A partly greasy, partly polar surface poses a problem of balance: a binder has to cover the exposed hydrocarbon while making up for any water it strips from the polar groups nearby. The site here, on an anti-sigma factor antagonist from Streptomycetaceae, is such a surface, and it is mostly helical. The binder is a 66-residue minibinder with three helices. Every structure and every effect reported here is computed, not measured.

Target sequence: MTDSAAARFTTADRDSPAGPVVEVTGELDYDSAPGLRTVLHRALAVRPAPPKLVIDLGGLTFCDSTGLNALLQARIDAERQGTVVHLARPTPAVARVLEITGADQVFPVDPGPPAVVPDSPTT

Starting binder sequence: SMEEVEEAARELIEAVERVLRESRDPVARAMAREIAKYMGLIKGYSVELQLHLLRNMLGYIRRELL

In silico complex, binder last:
């Protein structure tokens, strides 16, 4: 159920030639981290398992230690099934958190948004 | 290795304690406390990931807070 209520933190899913993309907007903290974990768990449960999942951080204005833990847990879960989690276009505030902890070195970090809607499938 | 994780963690604990004992800068003290919280959260991670995060935080605290 998509709540249209207040948008302190929102997510949107989309497809791309690089695989599924979870777009995040707002503040990632203690209150919002459980919702992100649910969305990422659902994205990782898709079959067949995608080789790559992108988390687009371009709308993320705040991230504390709880928020970063949610991202790192998603990386750990994805590795169990062979999925590589990329972070895309972190804001300056979030990029600083990633740099301080060294998390920017354990995720591939993409500078721009993932590619547009994919071509025809090769079924 | 787990041995390297334990050594890095020990060094990071010492560095955090030193900031909290010696620094009067409230921003530095808050950052040291946040780093200590990360040490507790990462214990379930792989040895390689724990070591990477511990070493980066140790380098940061030594360079910027001490």

The starting design has no reliable predicted position on the target. The first variant carries histidine in place of Glu34, in the binder's second helix, and is predicted to associate less readily than the start. The edit trades a negative charge for a mostly neutral ring, but neither design is placed firmly enough to tie the loss to a contact. Glu34 stays.

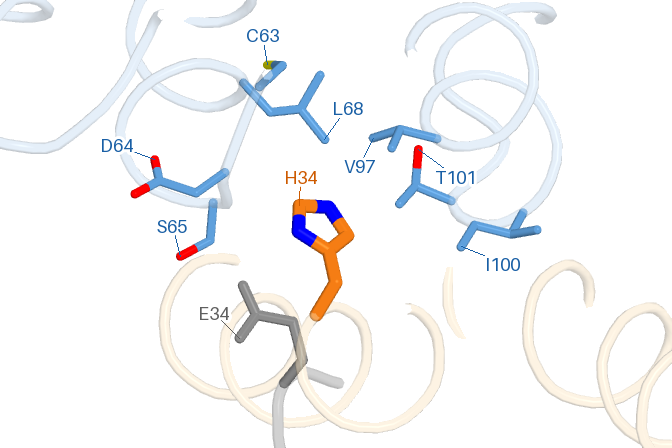
Histidine (orange) in place of binder Glu34 (gray), with target residues in blue, including Asp64, Ser65 and Thr101. Dashes in these pictures mark polar contacts in a single prediction; the discussion ignores those that don't recur across predictions.

With glutamine in place of Asn56, in the binder's third helix, modelled engagement of the target is reduced relative to the start. The amide is kept and moved one methylene farther from the backbone. The binding arrangement remains uncertain, so the cause is unknown, and the edit is dropped.

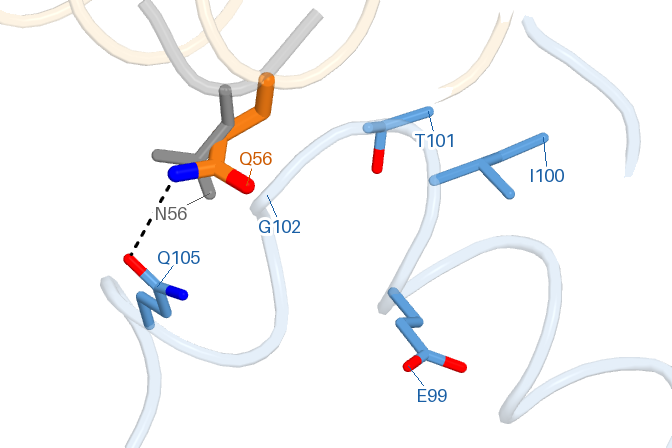
Glutamine in place of binder Asn56, shown with target residues including Ile100, Thr101 and Gly102.

For threonine in place of His52, also in the binder's third helix, the computed verdict on binding is unfavorable. A small, branched alcohol has less reach and less surface than an imidazole ring, though there are no dependable contacts to show whether that matters. The start remains the best design so far.

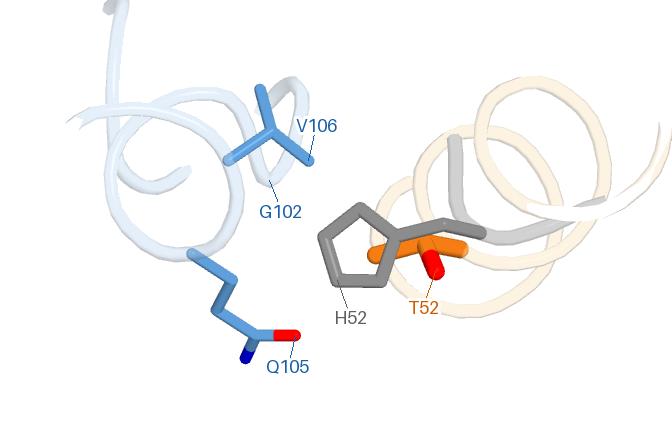
Threonine in place of binder His52, with target Gly102, Gln105 and Val106.

The next variant has tryptophan in place of Tyr60, farther along the same binder helix; predicted binding holds about steady. Exchanging one aromatic side chain for a larger one leaves the binder's position on the target unresolved. The edit is not carried forward.

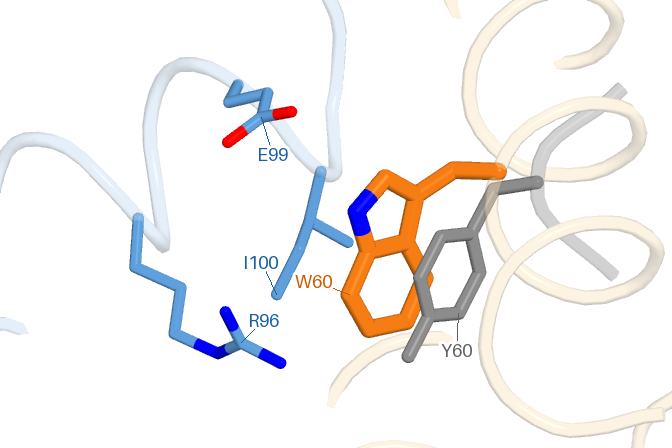
Tryptophan in place of binder Tyr60, with target Arg96, Glu99 and Ile100.

With arginine in place of Leu49, early in the binder's third helix, the interface is predicted to bind worse. A compact hydrocarbon gives way to a long, charged side chain that is costly to bury. Without a settled complex, that cost is only a possible explanation. Leu49 stays.

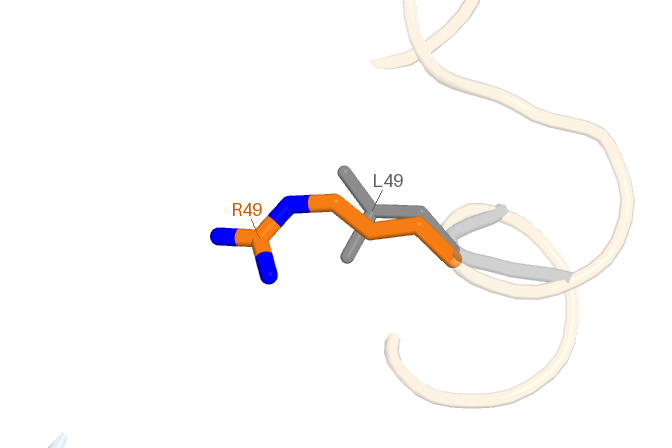
Arginine in place of binder Leu49, with the old binder laid onto the new pose and no target residue near enough to draw.

Isoleucine in place of Met31, in the binder's second helix, together with lysine in place of Leu53, in its third, is expected to lower affinity. One edit changes the shape of a hydrophobic side chain and the other introduces a charge. Their effects cannot be separated, no trustworthy contacts explain the result, and neither is kept.

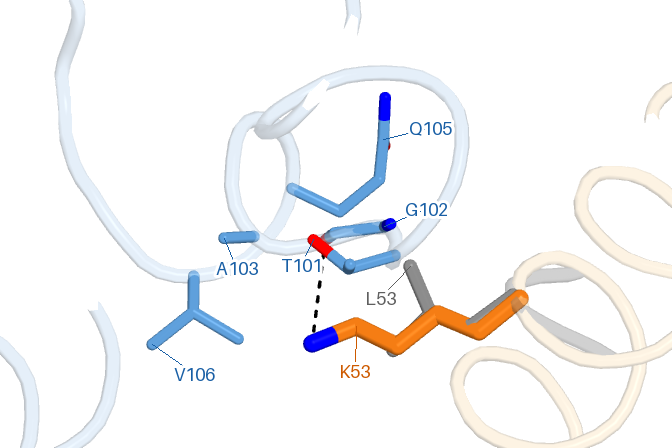
Lysine in place of binder Leu53, with the old binder laid onto the new pose and target residues including Thr101, Gly102 and Val106.

A variant with valine in place of Ile61, late in the binder's third helix, is predicted to associate more readily than the start. Valine is one carbon smaller and has no lasting contact with the target, so direct interaction does not explain the gain. A change in how the binder's helices fit together is one possibility. This becomes the best design so far, and Val61 is carried forward.

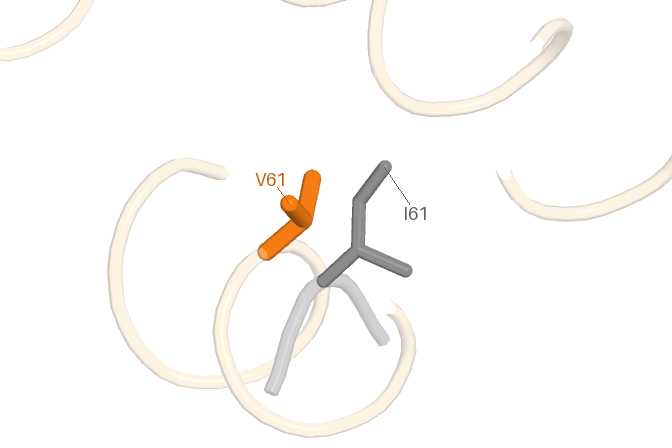
Valine in place of binder Ile61, with no target residue close enough to draw.

On that background, glutamate in place of Val27, in the binder's second helix, greatly improves modelled engagement. Neither side chain touches the target consistently, and the new contacts appear elsewhere. The backbone of binder Glu34 gains a hydrogen bond to target Ser65, binder Leu49 settles against target Leu72, and binder His52 meets target Val106. The effect therefore seems indirect. Glutamate suits the beginning of a helix better than valine does, and it may steady the helix that carries Glu34. Glu27 joins Val61 in the best design so far.

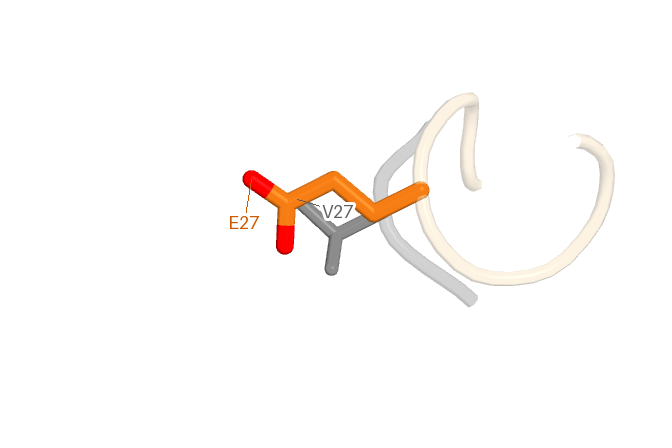
Glutamate in place of binder Val27, with no target residue within drawing range.

For arginine in place of Leu53, in the binder's third helix, the predicted verdict is strongly unfavorable. Leucine rests against target Thr101, whereas the arginine variant can no longer be placed with confidence. The threonine's methyl group offers a small nonpolar surface, which probably suits leucine much better than a bulky, charged guanidinium group. The earlier loss with lysine here fits that reading, although it involves a second edit. Leu53 stays.

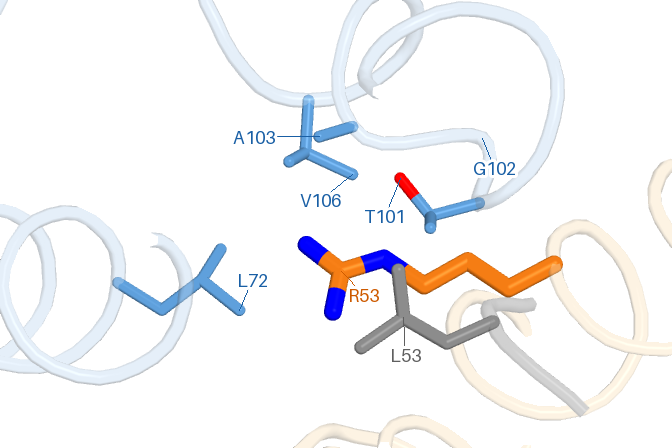
Arginine in place of binder Leu53, with target residues including Leu72, Thr101 and Val106.

Next comes glutamine in place of binder Glu34; computed binding drops sharply. The glutamate lies near target Asp64, a like charge, but it hydrogen-bonds to both the side chain and the backbone of target Ser65, and its own backbone bonds to that serine too. Glutamine only grazes Asp64 and Ser65. Binder Lys37 also loses contact with target Ser65, and binder Leu49 with target Leu72. A carboxylate is a stronger hydrogen-bond acceptor than an amide, and those bonds apparently outweigh any repulsion. The edit is dropped.

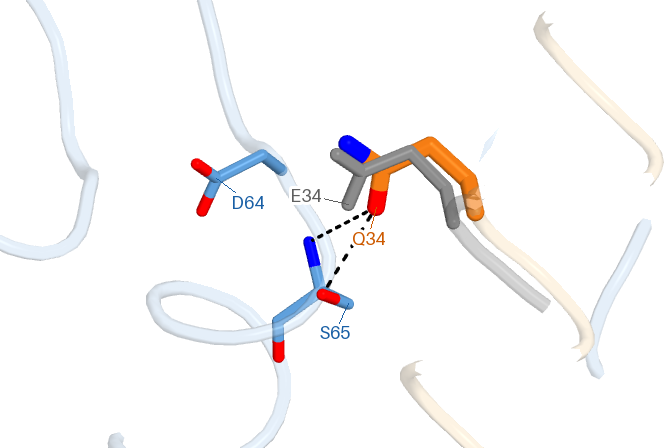
Glutamine in place of binder Glu34, with target Asp64 and Ser65.

With serine in place of Lys37, one turn along the binder's second helix, the modelled interface binds far worse. Lysine lies against target Ser65, and the new serine hydrogen-bonds to it instead. Binder Ile35 gains contact with target Ile100, but binder Glu34 loses hydrogen bonds to Ser65, and binder Tyr38 leaves target Asn69. The new bond seems to come at the expense of a better existing arrangement, so Lys37 stays.

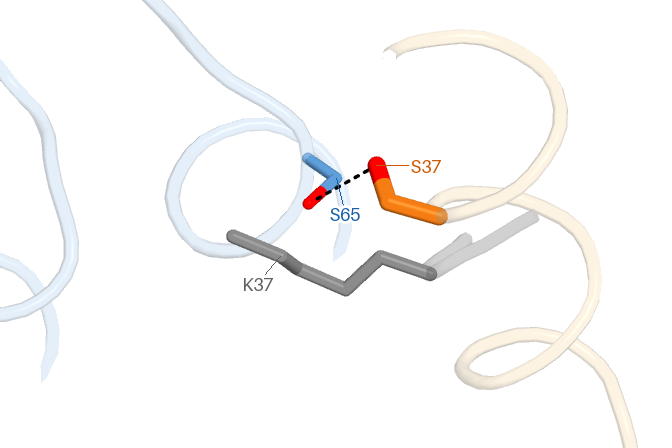
Serine in place of binder Lys37, with target Ser65.

Phenylalanine in place of Glu34 and glutamate in place of Tyr38, both in the binder's second helix, are expected to lower affinity greatly. Phe34 lies against target Asp64, Ser65, Val97 and Thr101 and keeps the backbone bond to Ser65, but its ring cannot replace the carboxylate's hydrogen bonds. Tyr38 covers target Ser65, Leu68, Asn69 and Thr101, while Glu38 hardly reaches the surface. Binder Leu49 and His52 also lose their contacts with target Leu72 and Val106, respectively. Either edit could be responsible, and neither is kept.

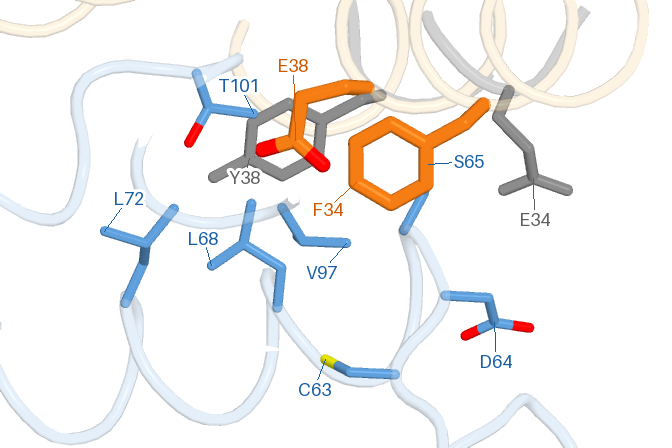
Phenylalanine in place of binder Glu34 and glutamate in place of binder Tyr38, with target residues including Asp64, Ser65, Leu68 and Thr101.

The variant with valine in place of Leu41, later in the binder's second helix, is predicted to associate less readily than the best design so far. Both side chains touch target Ser65 and Asn69. With valine, however, binder Glu34 loses hydrogen bonds to Ser65, and binder Lys37 no longer rests on it. Leucine's extra length may hold the helix at a spacing that suits these neighbors. Leu41 stays.

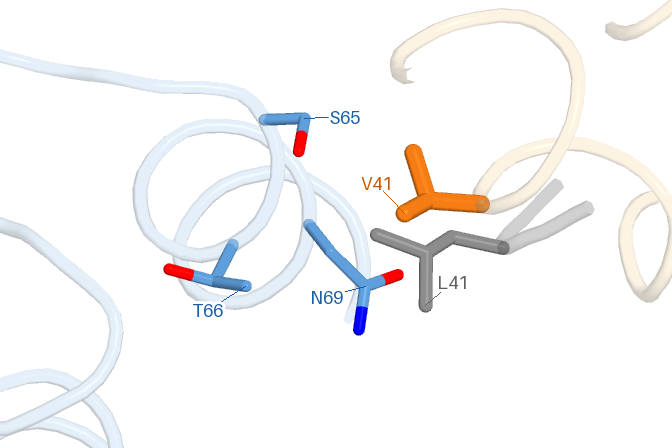
Valine in place of binder Leu41, with target Ser65, Thr66 and Asn69.

With tyrosine in place of binder Glu34 and tryptophan in place of binder Tyr38, computed engagement is greatly reduced. The new rings make plenty of contact. Tyr34 hydrogen-bonds to the target backbone at Cys63, Asp64 and Ser65, and Trp38 lies against target Leu68, Asn69, Leu72 and Thr101. Elsewhere, binder Ile35 reaches target Ile100, binder Leu53 shifts from target Thr101 to Gly102, binder Lys37 leaves target Ser65, and binder His52 loses its bond to the Gly102 backbone. The added bulk may push the rest of the interface out of register. Both edits are dropped.

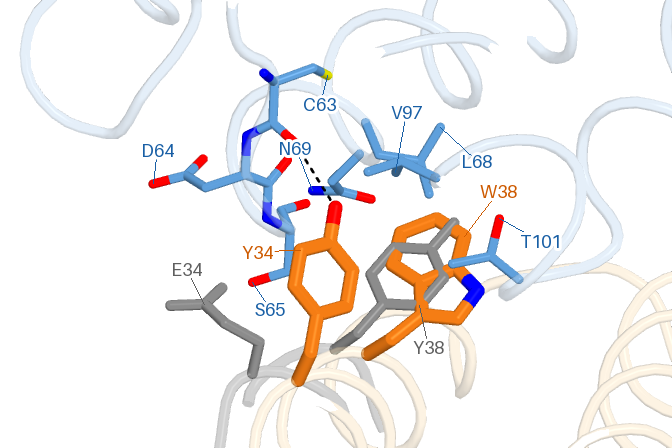
Tryptophan in place of binder Tyr38 and tyrosine in place of binder Glu34, with target residues including Cys63, Ser65, Leu68 and Asn69.

For asparagine in place of Lys37 with tyrosine in place of Met57, in the binder's second and third helices, the computed verdict is strongly unfavorable. Before the edits, Lys37 touches target Ser65 and Met57 touches target Thr101; afterward, the complex has no dependable arrangement. Asparagine may be too short, as serine may be, or the rigid ring may not fit where flexible methionine does. The pair is set aside.

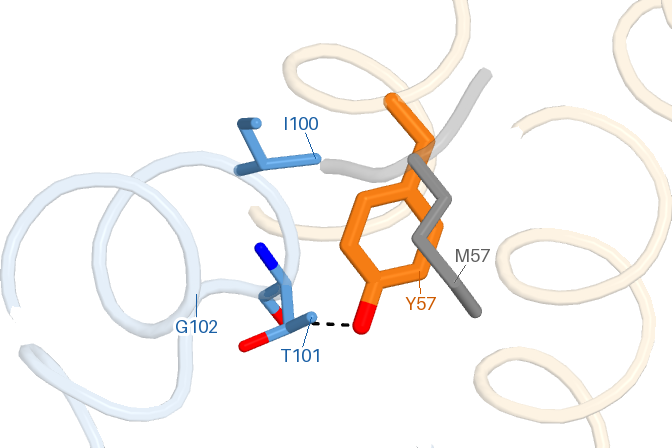
Tyrosine in place of binder Met57, with target Ile100, Thr101 and Gly102.

Another variant has tryptophan in place of Tyr45, in the loop between those binder helices, and asparagine in place of binder Leu53; predicted binding falls steeply. Tyr45 hydrogen-bonds to target Asn69 while its ring covers target Leu72 and Ile76, and Leu53 meets target Thr101. The variant's position is too uncertain to assign contacts. Another polar residue at binder position 53 is a plausible cause, but so is the loss of the tyrosine. Neither edit is kept.

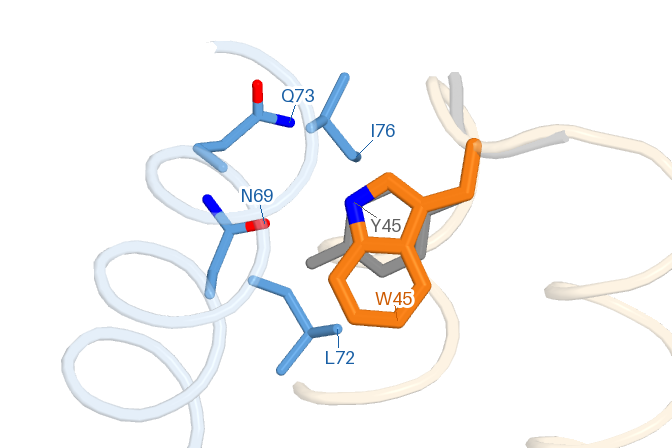
Tryptophan in place of binder Tyr45, with the variant laid onto the earlier design's pose beside target Asn69, Leu72, Gln73 and Ile76.

With asparagine in place of binder Glu34 and glutamine in place of binder Tyr45, the interface is predicted to bind far worse. Asn34 has no stable hold on the target, and Gln45 only brushes the patch that the tyrosine covers. Binder Tyr38 moves from target Leu68 and Asn69 to Val97, and binder Lys37 leaves target Ser65. New contacts from binder Ile35 to target Ile100, and from the binder's Leu41 backbone to Asn69, apparently do not compensate. Two anchors weaken at once, so their shares are unknown. Both edits are dropped.

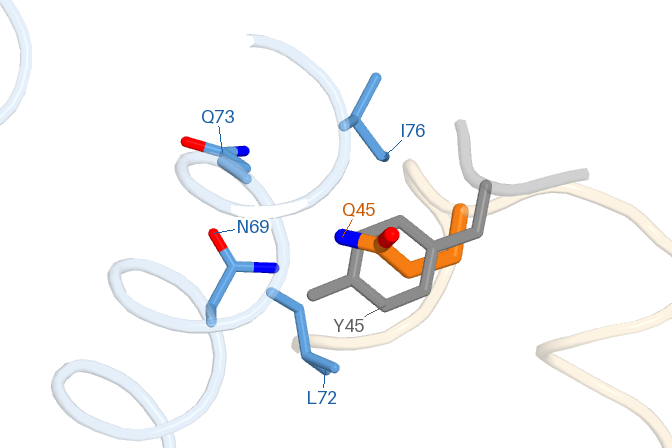
Glutamine in place of binder Tyr45, with target Asn69, Leu72, Gln73 and Ile76.

Leucine in place of Tyr38, in the binder's second helix, with proline in place of Ser46, in the following loop, is expected to raise affinity. Leu38 keeps the tyrosine's contacts with target Ser65 and Thr101 but gives up Leu68 and Asn69. Pro46 rests on target Ile76, whereas the serine has no regular partner on the target. Binder Leu49 loses contact with target Leu72. Proline may stiffen the loop while adding nonpolar contact, and leucine may fit more easily than a ring, but neither edit is tested alone. Both enter the best design so far.

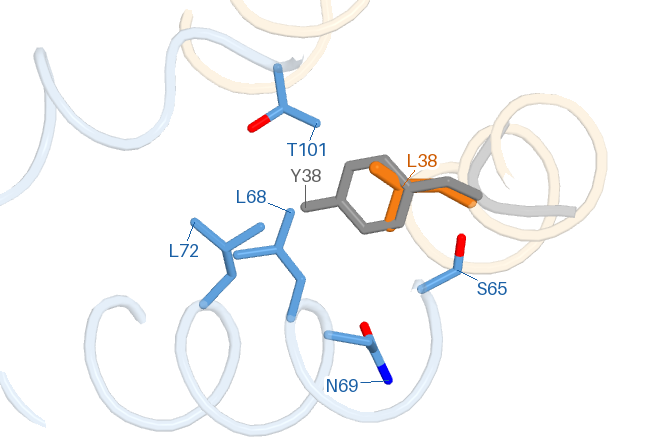
Leucine in place of binder Tyr38, with target Ser65, Leu68, Asn69, Leu72 and Thr101.

A variant with glutamate in place of Ala9, in the binder's first helix, is predicted to associate about as readily as the best design so far. Neither residue keeps contact with the target, which is consistent with the added charge making little difference. Ala9 stays.

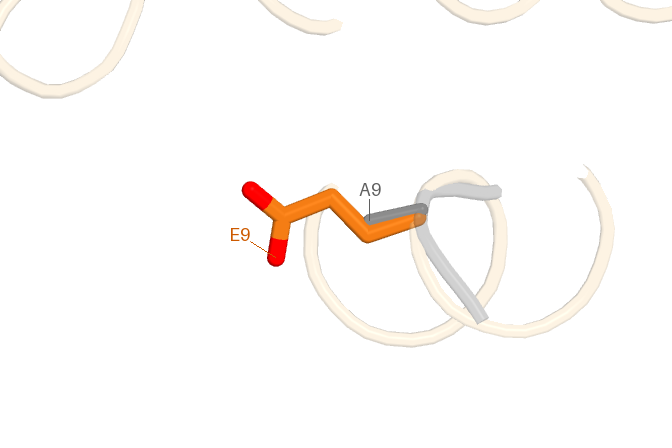
Glutamate in place of binder Ala9, with no target residue near enough to show.

The best design overall carries Glu27, Leu38, Pro46 and Val61. Its predicted binding ranks far above that of the start, and its interface is modelled with confidence.

Final binder sequence: SMEEVEEAARELIEAVERVLRESRDPEARAMAREIAKLMGLIKGYPVELQLHLLRNMLGYVRRELL

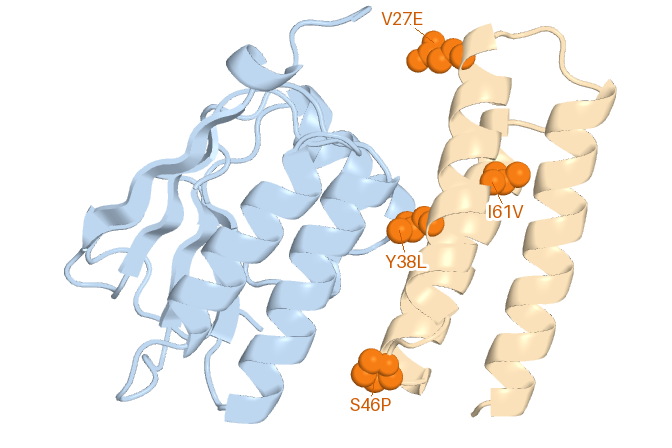
The whole final complex, with the target in pale blue, the binder in pale orange and the side chains that differ from the start as orange spheres.

Around target Ser65, the predictions favor a hydrogen-bonding glutamate at binder position 34, even with target Asp64 nearby. They also favor side chains with enough reach at binder positions 37 and 41, namely lysine and leucine. Leucine serves at position 38, at least alongside Pro46. The target's hydrophobic patch of Leu72, Ile76 and Val106 is met by binder Tyr45, Pro46 and Leu49, with the tyrosine also bonding to target Asn69.

Over target Ile100 and Thr101, the favored design is largely nonpolar, using binder Met31, Leu53, Met57 and Tyr60. Binder Asn56 lies against target Thr101 and Gly102, and binder His52 bonds to the Gly102 backbone while touching target Gln105 and Val106. Away from the interface, the predictions prefer glutamate at binder position 27 and valine at 61, perhaps for their effect on the binder's own fold.

The predictions argue against positive charge at binder positions 49 and 53, shorter side chains at 37, 41 and 52, a longer amide at 56, and large rings at 34 and 38 together. They also disfavor removing the charge of binder Glu34 just because a like charge is close, or adding a local contact at the cost of the hydrogen bonds around target Ser65.